# Reading a nanobody interface on a sulfate transporter

The binder covers a largely helical patch, bordered by loops, on a sulfate transporter from Gammaproteobacteria. Hydrophobic and charged side chains lie close together on this surface.

Target sequence, possibly a single domain: MGETGDATAAVSGELDAETAPRRLRDSEHWFDRGAETVIDLSGVTRVDSAGVALLLAWVRDARAAGASLRFVNAPAQMRAIIDFCALNDVIPVGEPLAATQPRG

Starting nanobody: QVQLVESGGALVQPGGSLRLSCAASGFTYKFYIMRWYRQAPGKEREWVAGILISINLISYEDSVKGRFTISRDDARNTVYLQMNSLKPEDTAVYYCAKTDYDFSGGRYDYWGQGTQVTVSS

Predicted starting complex, target first:
Amino acid sequence: MGETGDATAAVSGELDAETAPRRLRDSEHWFDRGAETVIDLSGVTRVDSAGVALLLAWVRDARAAGASLRFVNAPAQMRAIIDFCALNDVIPVGEPLAATQPRG
Amino acid sequence: QVQLVESGGALVQPGGSLRLSCAASGFTYKFYIMRWYRQAPGKEREWVAGILISINLISYEDSVKGRFTISRDDARNTVYLQMNSLKPEDTAVYYCAKTDYDFSGGRYDYWGQGTQVTVSS
Repeated sequence: MGETGDATAAVSGELDAETAPRRLRDSEHWFDRGAETVIDLSGVTRVDSAGVALLLAWVRDARAAGASLRFVNAPAQMRAIIDFCALNDVIPVGEPLAATQPRG
Repeated sequence: QVQLVESGGALVQPGGSLRLSCAASGFTYKFYIMRWYRQAPGKEREWVAGILISINLISYEDSVKGRFTISRDDARNTVYLQMNSLKPEDTAVYYCAKTDYDFSGGRYDYWGQGTQVTVSS
């Protein structure tokens, strides 16, 4: 895992339709009311649109639990898919980012 | 660093066809998006079509579906927009745009200068 920061959980490997059910089961304890969940995506090696749908499911789960959520270290492929699908306002990728992320 | 060169805009009669080209030069990341936008006089720029190169995901704005086709030539680093069944409402300056994604979270947008398409009898 390394001493890279304050991530609550890390995800590695493939994010797709085959892995999503297991990942949802594994995430049942990630979201605590009033707390922030930080998910480190640096280990993701491949993602497709089903993998992005998994991120949406986690956003839904965090909201239902009353937790805040952000994803960090999303790989370029994932960021490109999120952007192409116009989901940047729904999937919180990067730092807590609405107001303060600098231009480029 | 990245430069986009558009070509193919012309005056054409309704029902005609044109193919626009957008050639990219400079450094290319593995994961990037090429998009076509258009801007008619007095209107806001609107998205027309896009392609995510790494997985060949293609999407079109509803009013051009079935008439426009985006394609690519990786050897020439070029994206095309084949426009068929052109209508006067397609008259606009067409822009290509490229979005690059680096490893560290950077997002870089580049724009071409535009090419004029005029559909008129």

Residues are numbered sequentially along each chain, without an antibody scheme. At the start, the binder's CDR1 and CDR2 loops cover target Ala76, Gln77, Ala80, Ile81 and Phe84. CDR3 hydrogen-bonds to target Arg79, and both CDR1 and CDR3 form salt bridges with target Asp83.

All structures and changes in binding described here are computed, not measured. Each mutant is made from the working design, the best so far, and compared with it.

## 1. Position 58

What happens when CDR2 isoleucine 58 changes to threonine?

Result: The modelled interaction stays about as strong, and isoleucine remains. Either side chain only grazes target Phe84, which may explain the tolerance, although the binder's pose shifts.

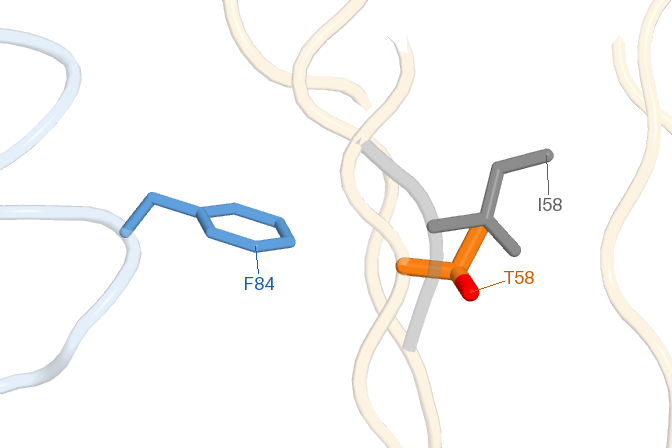
Isoleucine 58 to threonine near target Phe84, with the old side chain gray, the new one orange and the target's residues blue. The close-ups each come from a single predicted structure, whose polar contacts are dashed; the text goes by what most predictions agree on, which may be fewer bonds.

## 2. Position 55

What comes of mutating CDR2 isoleucine 55 to glutamate?

Result: The modelled interaction gets much stronger, and this becomes the working design. Glutamate preserves the packing against target Ile81 and adds a hydrogen bond to target Gln77. The site seems to suit a carbon stem ending in a polar group.

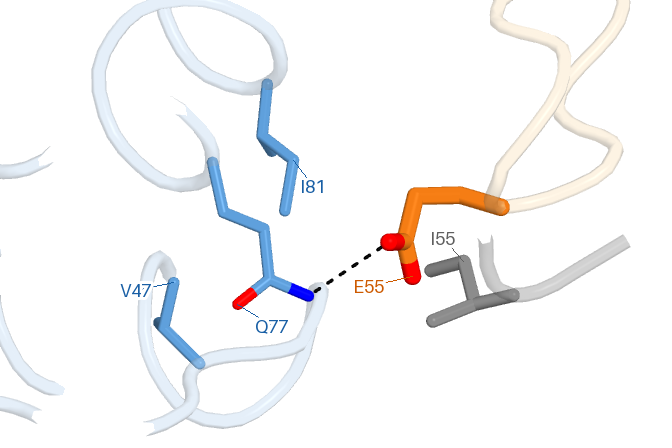
Isoleucine 55 to glutamate, with target Val47, Gln77 and Ile81.

## 3. Positions 35 and 52

How does the binder respond to arginine 35 to glutamine in CDR1, with leucine 52 to tryptophan in CDR2?

Result: The modelled interface deteriorates sharply, and neither mutation is kept. Arginine had a salt bridge to target Asp83 and a hydrogen bond to the target's Gly104 backbone, while leucine lay against target Ala80, Ile81 and Phe84. The mutant cannot be placed reliably, so lost charge and excess bulk are only possible causes.

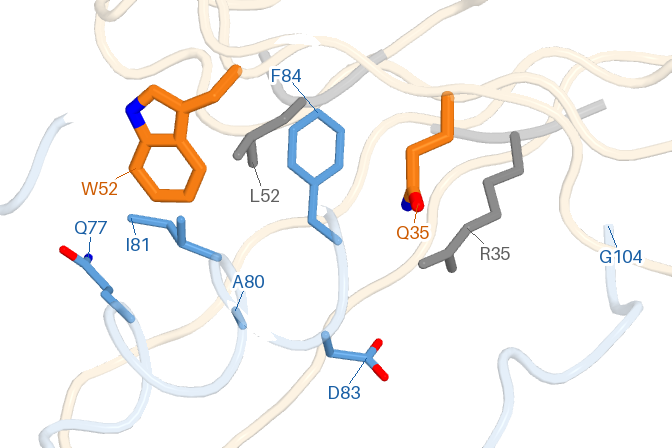
Arginine 35 to glutamine and leucine 52 to tryptophan, with target Ala80, Ile81, Asp83 and Phe84.

## 4. Position 33

What does CDR1 isoleucine 33 to leucine do?

Result: The modelled interaction gets much weaker, so isoleucine stays. Leucine still meets target Phe84 and also reaches target Asp83. These contacts do not explain the loss, though the side chain's branching may matter.

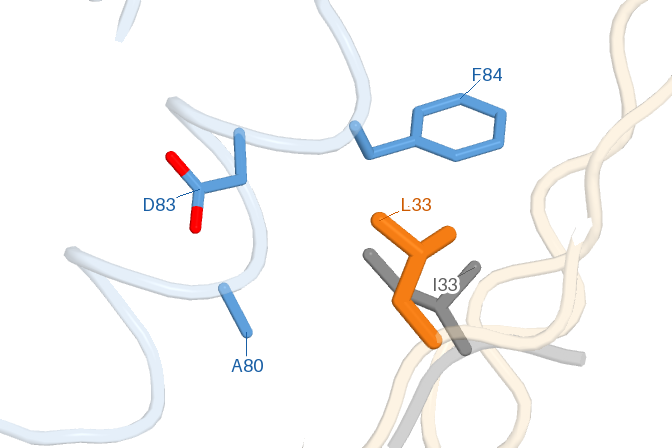
Isoleucine 33 to leucine beside target Ala80, Asp83 and Phe84.

## 5. Position 55

What follows from changing CDR2 glutamate 55 to leucine?

Result: The modelled interface deteriorates greatly, and glutamate is retained. Leucine rests on target Ile81 but cannot hydrogen-bond to target Gln77. As with the original isoleucine, hydrophobic contact alone appears to offer less.

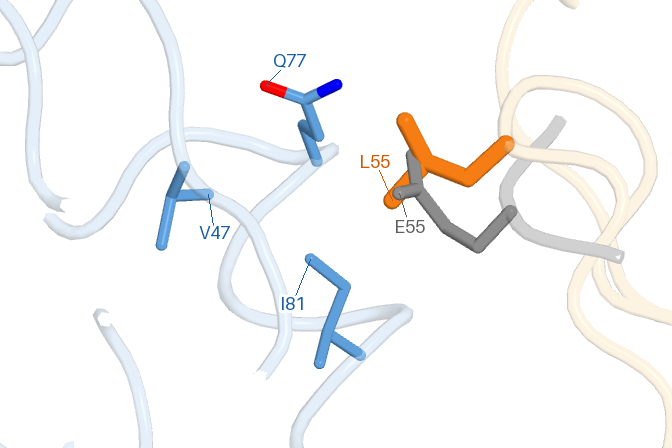
Glutamate 55 to leucine, with target Val47, Gln77 and Ile81.

## 6. Position 35

How does CDR1 arginine 35 to proline fare?

Result: The modelled interaction becomes far weaker, and arginine stays. Its contacts with target Asp83 and Gly104 vanish, and proline finds no lasting partner. The pose shifts, and binder Asp102 loses its backbone hydrogen bond to target Arg79. Proline may distort the backbone as well as remove a charge.

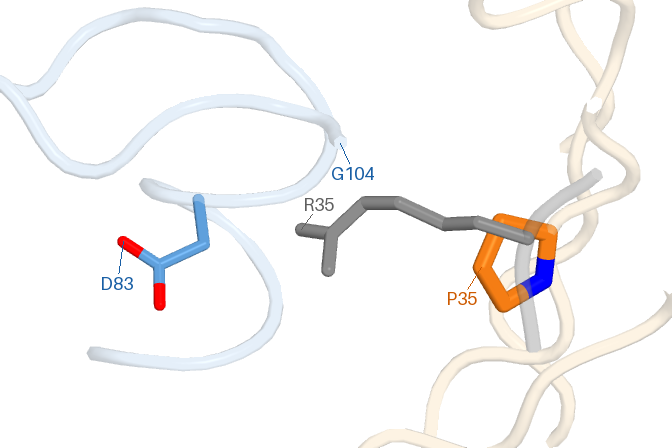
Arginine 35 to proline near target Asp83 and Gly104.

## 7. Positions 31 and 52

What if phenylalanine 31 to leucine in CDR1 accompanies leucine 52 to glutamine in CDR2?

Result: The modelled interface deteriorates severely, and the pair is dropped. Phenylalanine had covered target Ala76 and Gln77, and leucine target Ala80, Ile81 and Phe84. A polar amide may suit that hydrophobic patch poorly, but no dependable pose emerges and neither mutation can be singled out.

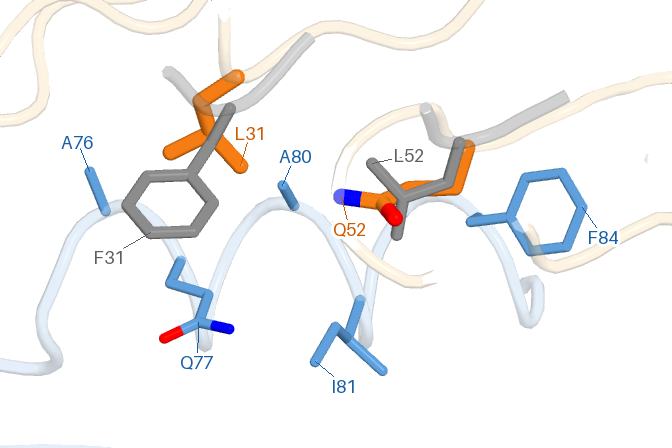
Phenylalanine 31 to leucine and leucine 52 to glutamine, with target Ala76, Gln77, Ala80, Ile81 and Phe84.

## 8. Positions 51 and 101

What is the effect of isoleucine 51 to methionine in CDR2, plus tyrosine 101 to serine in CDR3?

Result: A much weaker modelled interaction leaves the working design unchanged. Isoleucine only brushed target Phe84, whereas tyrosine spanned target Ala76, Arg79, Ala80 and Asp83, hydrogen-bonding to the last. Losing the ring is a plausible cause, but it is not tested alone, and the mutant's placement is uncertain.

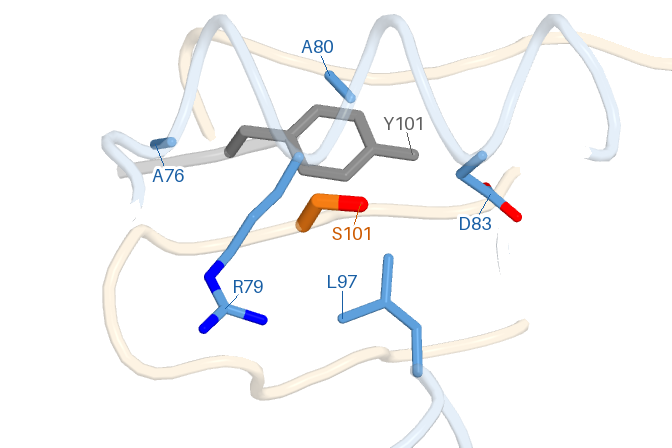
Tyrosine 101 to serine, with target Ala76, Arg79, Ala80 and Asp83.

## 9. Position 31

What happens with CDR1 phenylalanine 31 to tyrosine?

Result: The modelled interface improves, and tyrosine joins the working design. Both rings lie against target Ala76 and Gln77, while binder Glu55 loses its hydrogen bond to that glutamine. The contacts offer no clear reason for the gain.

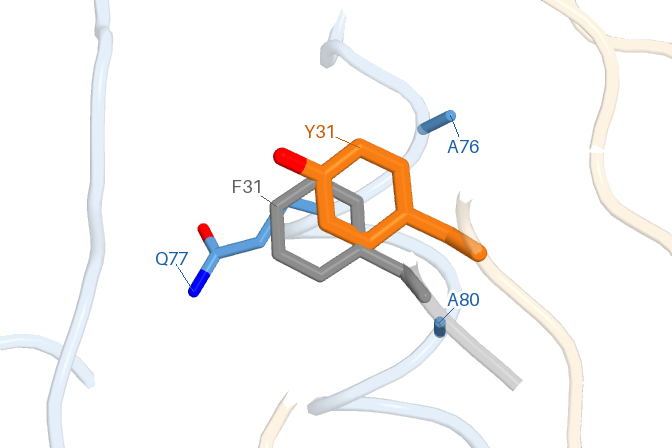
Phenylalanine 31 to tyrosine beside target Ala76, Gln77 and Ala80.

## 10. Positions 103 and 105

How do phenylalanine 103 to aspartate and glycine 105 to glutamine, both in CDR3, affect the design?

Result: The modelled interaction gets stronger, and both are carried forward. The old residues hardly reached target Arg79, and aspartate likewise only skims target Ala76 and Arg79. Glutamine, however, settles against target Asn73 and Arg79 and hydrogen-bonds to the backbone of target Ala74. That added reach could explain the gain, though the mutations are not separated.

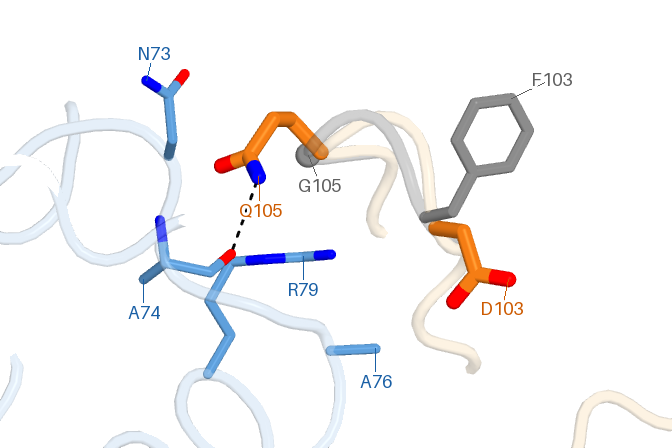
Phenylalanine 103 to aspartate and glycine 105 to glutamine, with target Asn73, Ala74, Ala76 and Arg79.

## 11. Positions 35 and 52

What about arginine 35 to valine in CDR1, together with leucine 52 to tryptophan in CDR2?

Result: The modelled interface deteriorates steeply, and both are set aside. In the working design, arginine now contacts target Pro102 and Gly104, while leucine still covers target Ala80, Ile81 and Phe84. As in mutant 3, no trustworthy pose is found. Tryptophan may crowd the helix, but both mutants also lack the arginine.

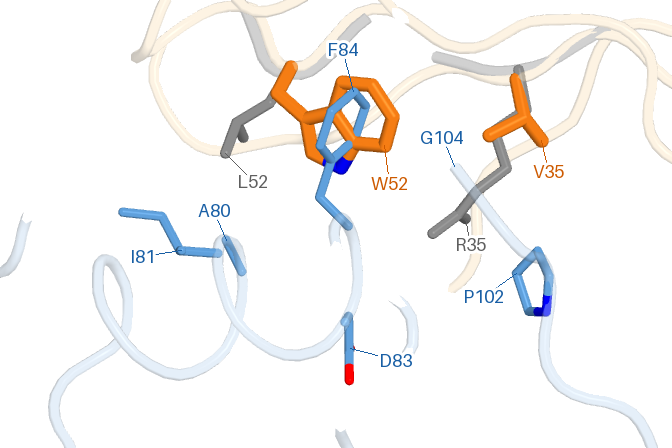
Arginine 35 to valine and leucine 52 to tryptophan, overlaid on the earlier design's pose, with target Ala80, Ile81, Phe84, Pro102 and Gly104.

## 12. Positions 101 and 107

What do tyrosine 101 to phenylalanine and arginine 107 to glutamine do in CDR3?

Result: The modelled interaction is essentially unchanged, and neither is adopted. Phenylalanine keeps the ring's packing but lacks its hydrogen bond to target Asp83. Glutamine gives up the salt bridge to that aspartate and the contact with target Leu97. Binder Arg35 gains a salt bridge to the aspartate and a hydrogen bond to its backbone, perhaps compensating.

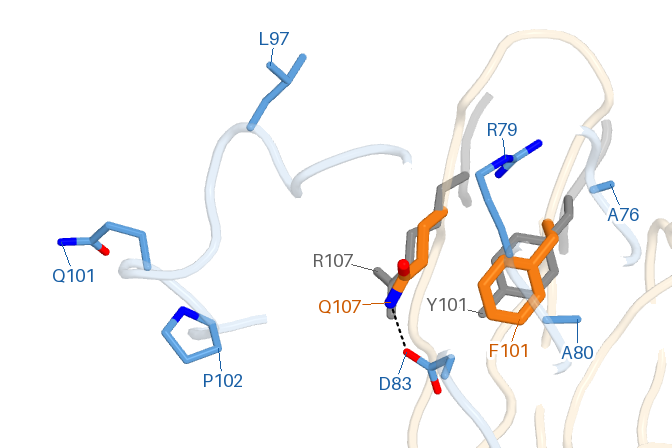
Tyrosine 101 to phenylalanine and arginine 107 to glutamine, with target Arg79, Asp83 and Leu97.

## 13. Position 33

How does CDR1 isoleucine 33 to tryptophan turn out?

Result: The modelled interaction gets far weaker, so isoleucine remains. It now touches target Asp83 and Phe84, whereas tryptophan meets only the latter. Binder Glu55 regains its hydrogen bond to target Gln77, evidently without offsetting the loss. Together with the leucine mutant, this suggests a strict shape requirement.

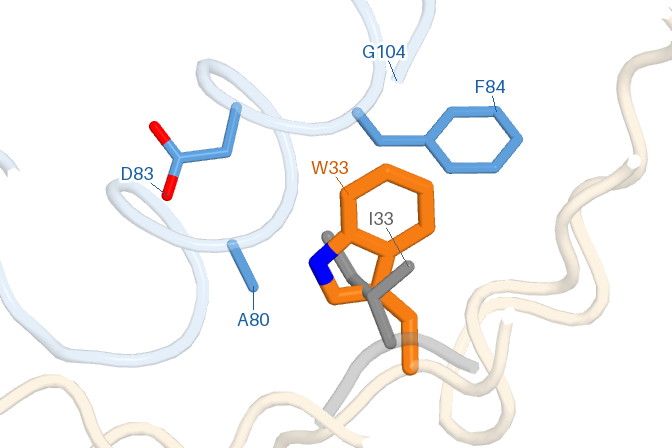
Isoleucine 33 to tryptophan near target Ala80, Asp83 and Phe84.

## 14. Positions 57 and 58

What comes of leucine 57 to methionine and isoleucine 58 to phenylalanine in CDR2?

Result: The modelled interface holds about level, and the working design stands. Methionine takes over leucine's contact with target Phe84, while binder position 58 stays at that ring's fringe. One hydrophobic chain seems able to replace the other.

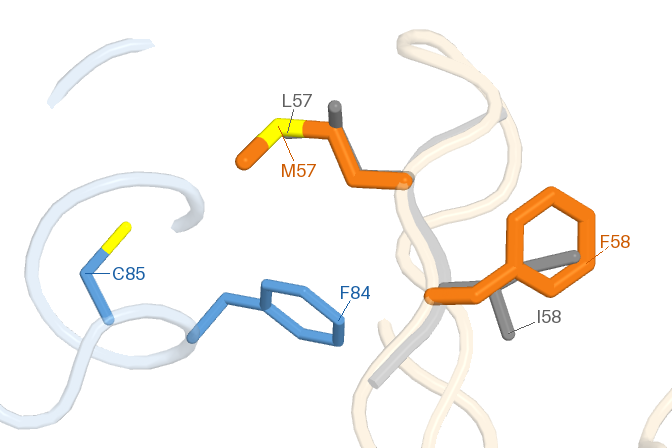
Leucine 57 to methionine and isoleucine 58 to phenylalanine, with target Phe84 and Cys85.

## 15. Position 107

What if CDR3 arginine 107 changes to lysine?

Result: Little changes in the modelled interaction, and arginine stays. Lysine, also positive, maintains the salt bridge with target Asp83. It loses the contact with target Leu97, which therefore appears to contribute little.

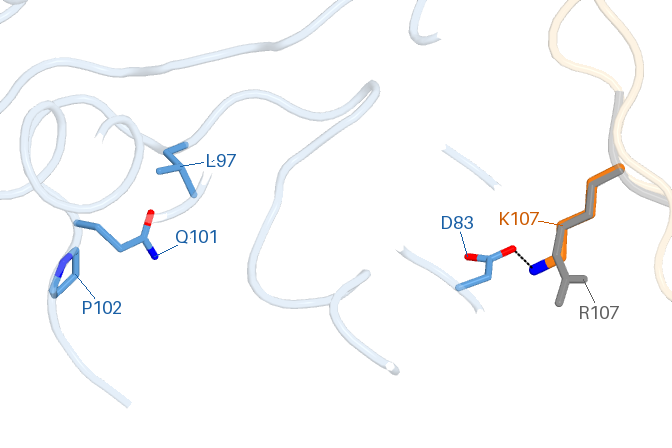
Arginine 107 to lysine beside target Asp83 and Leu97.

## 16. Position 55

How does CDR2 glutamate 55 to leucine fare in the current working design?

Result: The modelled interaction gets weaker, and glutamate is kept. Here it forms a salt bridge with target Arg46 and lies against target Gln77 and Ile81. Leucine retains only the isoleucine contact, again suggesting that the carboxylate matters, even when its partner differs.

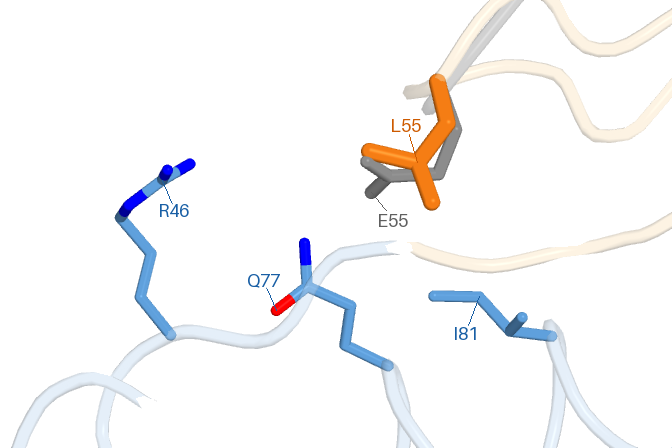
Glutamate 55 to leucine, with target Arg46, Gln77 and Ile81.

## 17. Positions 31 and 59

What follows from tyrosine 31 to phenylalanine in CDR1, with serine 59 to lysine in CDR2?

Result: The modelled interface is much the same, and neither is taken up. The ring still covers target Ala76 and Gln77, and lysine keeps serine's contact with target Phe84 while reaching target Gly104. Binder Glu55 also recovers its hydrogen bond to target Gln77. These additions may balance the loss of tyrosine's earlier advantage.

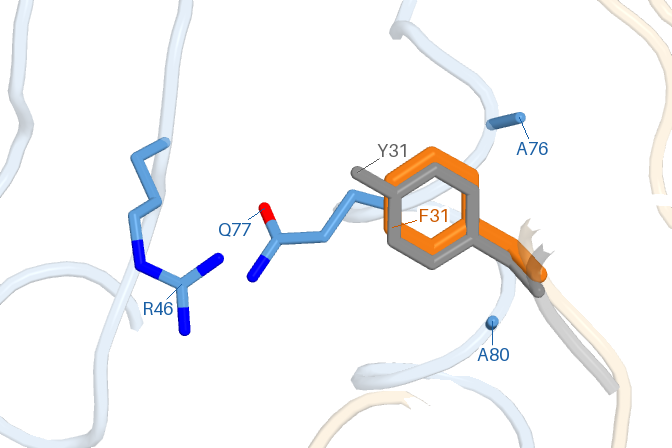
Tyrosine 31 to phenylalanine, with target Arg46, Ala76, Gln77 and Ala80.

## 18. Position 106

What is the effect of CDR3 glycine 106 to asparagine?

Result: The modelled interaction remains about as strong, and glycine stays. Both residues hydrogen-bond to target Arg79 through the backbone, which probably explains why the added side chain matters little.

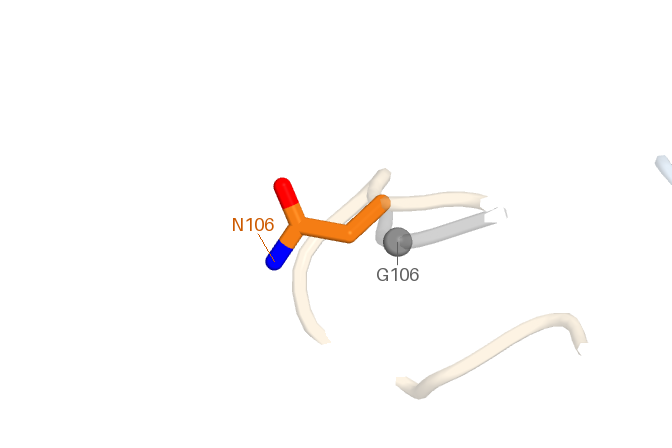
Glycine 106 to asparagine, with no target residue near enough to be drawn.

## The best design in the series

Mutant 10 ranks highest, with a confidently predicted interface and a modelled interaction far stronger than the starting design's. It carries phenylalanine 31 to tyrosine, isoleucine 55 to glutamate, phenylalanine 103 to aspartate and glycine 105 to glutamine.

Final sequence: QVQLVESGGALVQPGGSLRLSCAASGFTYKYYIMRWYRQAPGKEREWVAGILISENLISYEDSVKGRFTISRDDARNTVYLQMNSLKPEDTAVYYCAKTDYDDSQGRYDYWGQGTQVTVSS

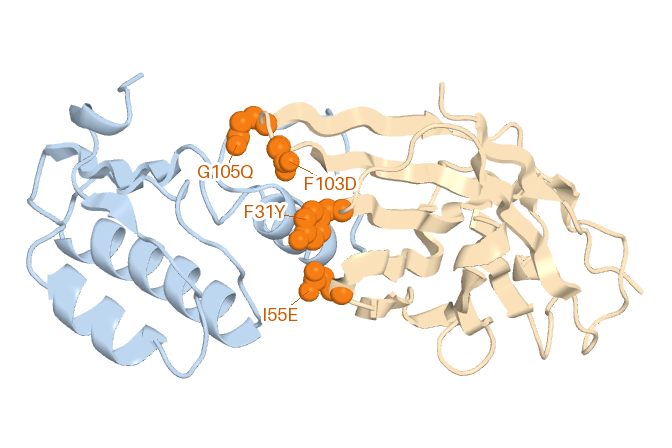
The final complex, with the target pale blue, the binder pale orange and side chains that differ from the start as orange spheres.

## What does this target want from a binder?

The predictions favor well-fitted hydrophobic side chains over target Ala80, Ile81 and Phe84, supplied by binder Ile33, Leu52 and Leu57, with methionine tolerated at 57. They also favor aromatic rings near target Ala76. Tyrosine outranks phenylalanine at binder position 31 when compared alone, while at 101 the ring seems to matter more than its hydroxyl.

Around this core, polar partners are preferred. Binder Glu55 can engage target Gln77 or Arg46, and binder Gln105, introduced with Asp103, reaches the backbone of target Ala74. Target Asp83 appears to want a positive neighbor, whether binder Arg35 or an arginine or lysine at 107. CDR3 backbone hydrogen bonds hold target Arg79, and the binder's framework residues Tyr37 and Trp47 join Arg35 against the target loop from Pro102 to Gly104.

In the binder, the predictions argue against leucine or tryptophan at 33, proline at 35, and leucine or isoleucine at 55. They also disfavor glutamine or valine at 35, tryptophan or glutamine at 52, leucine at 31 and serine at 101, although that evidence comes only from paired mutations.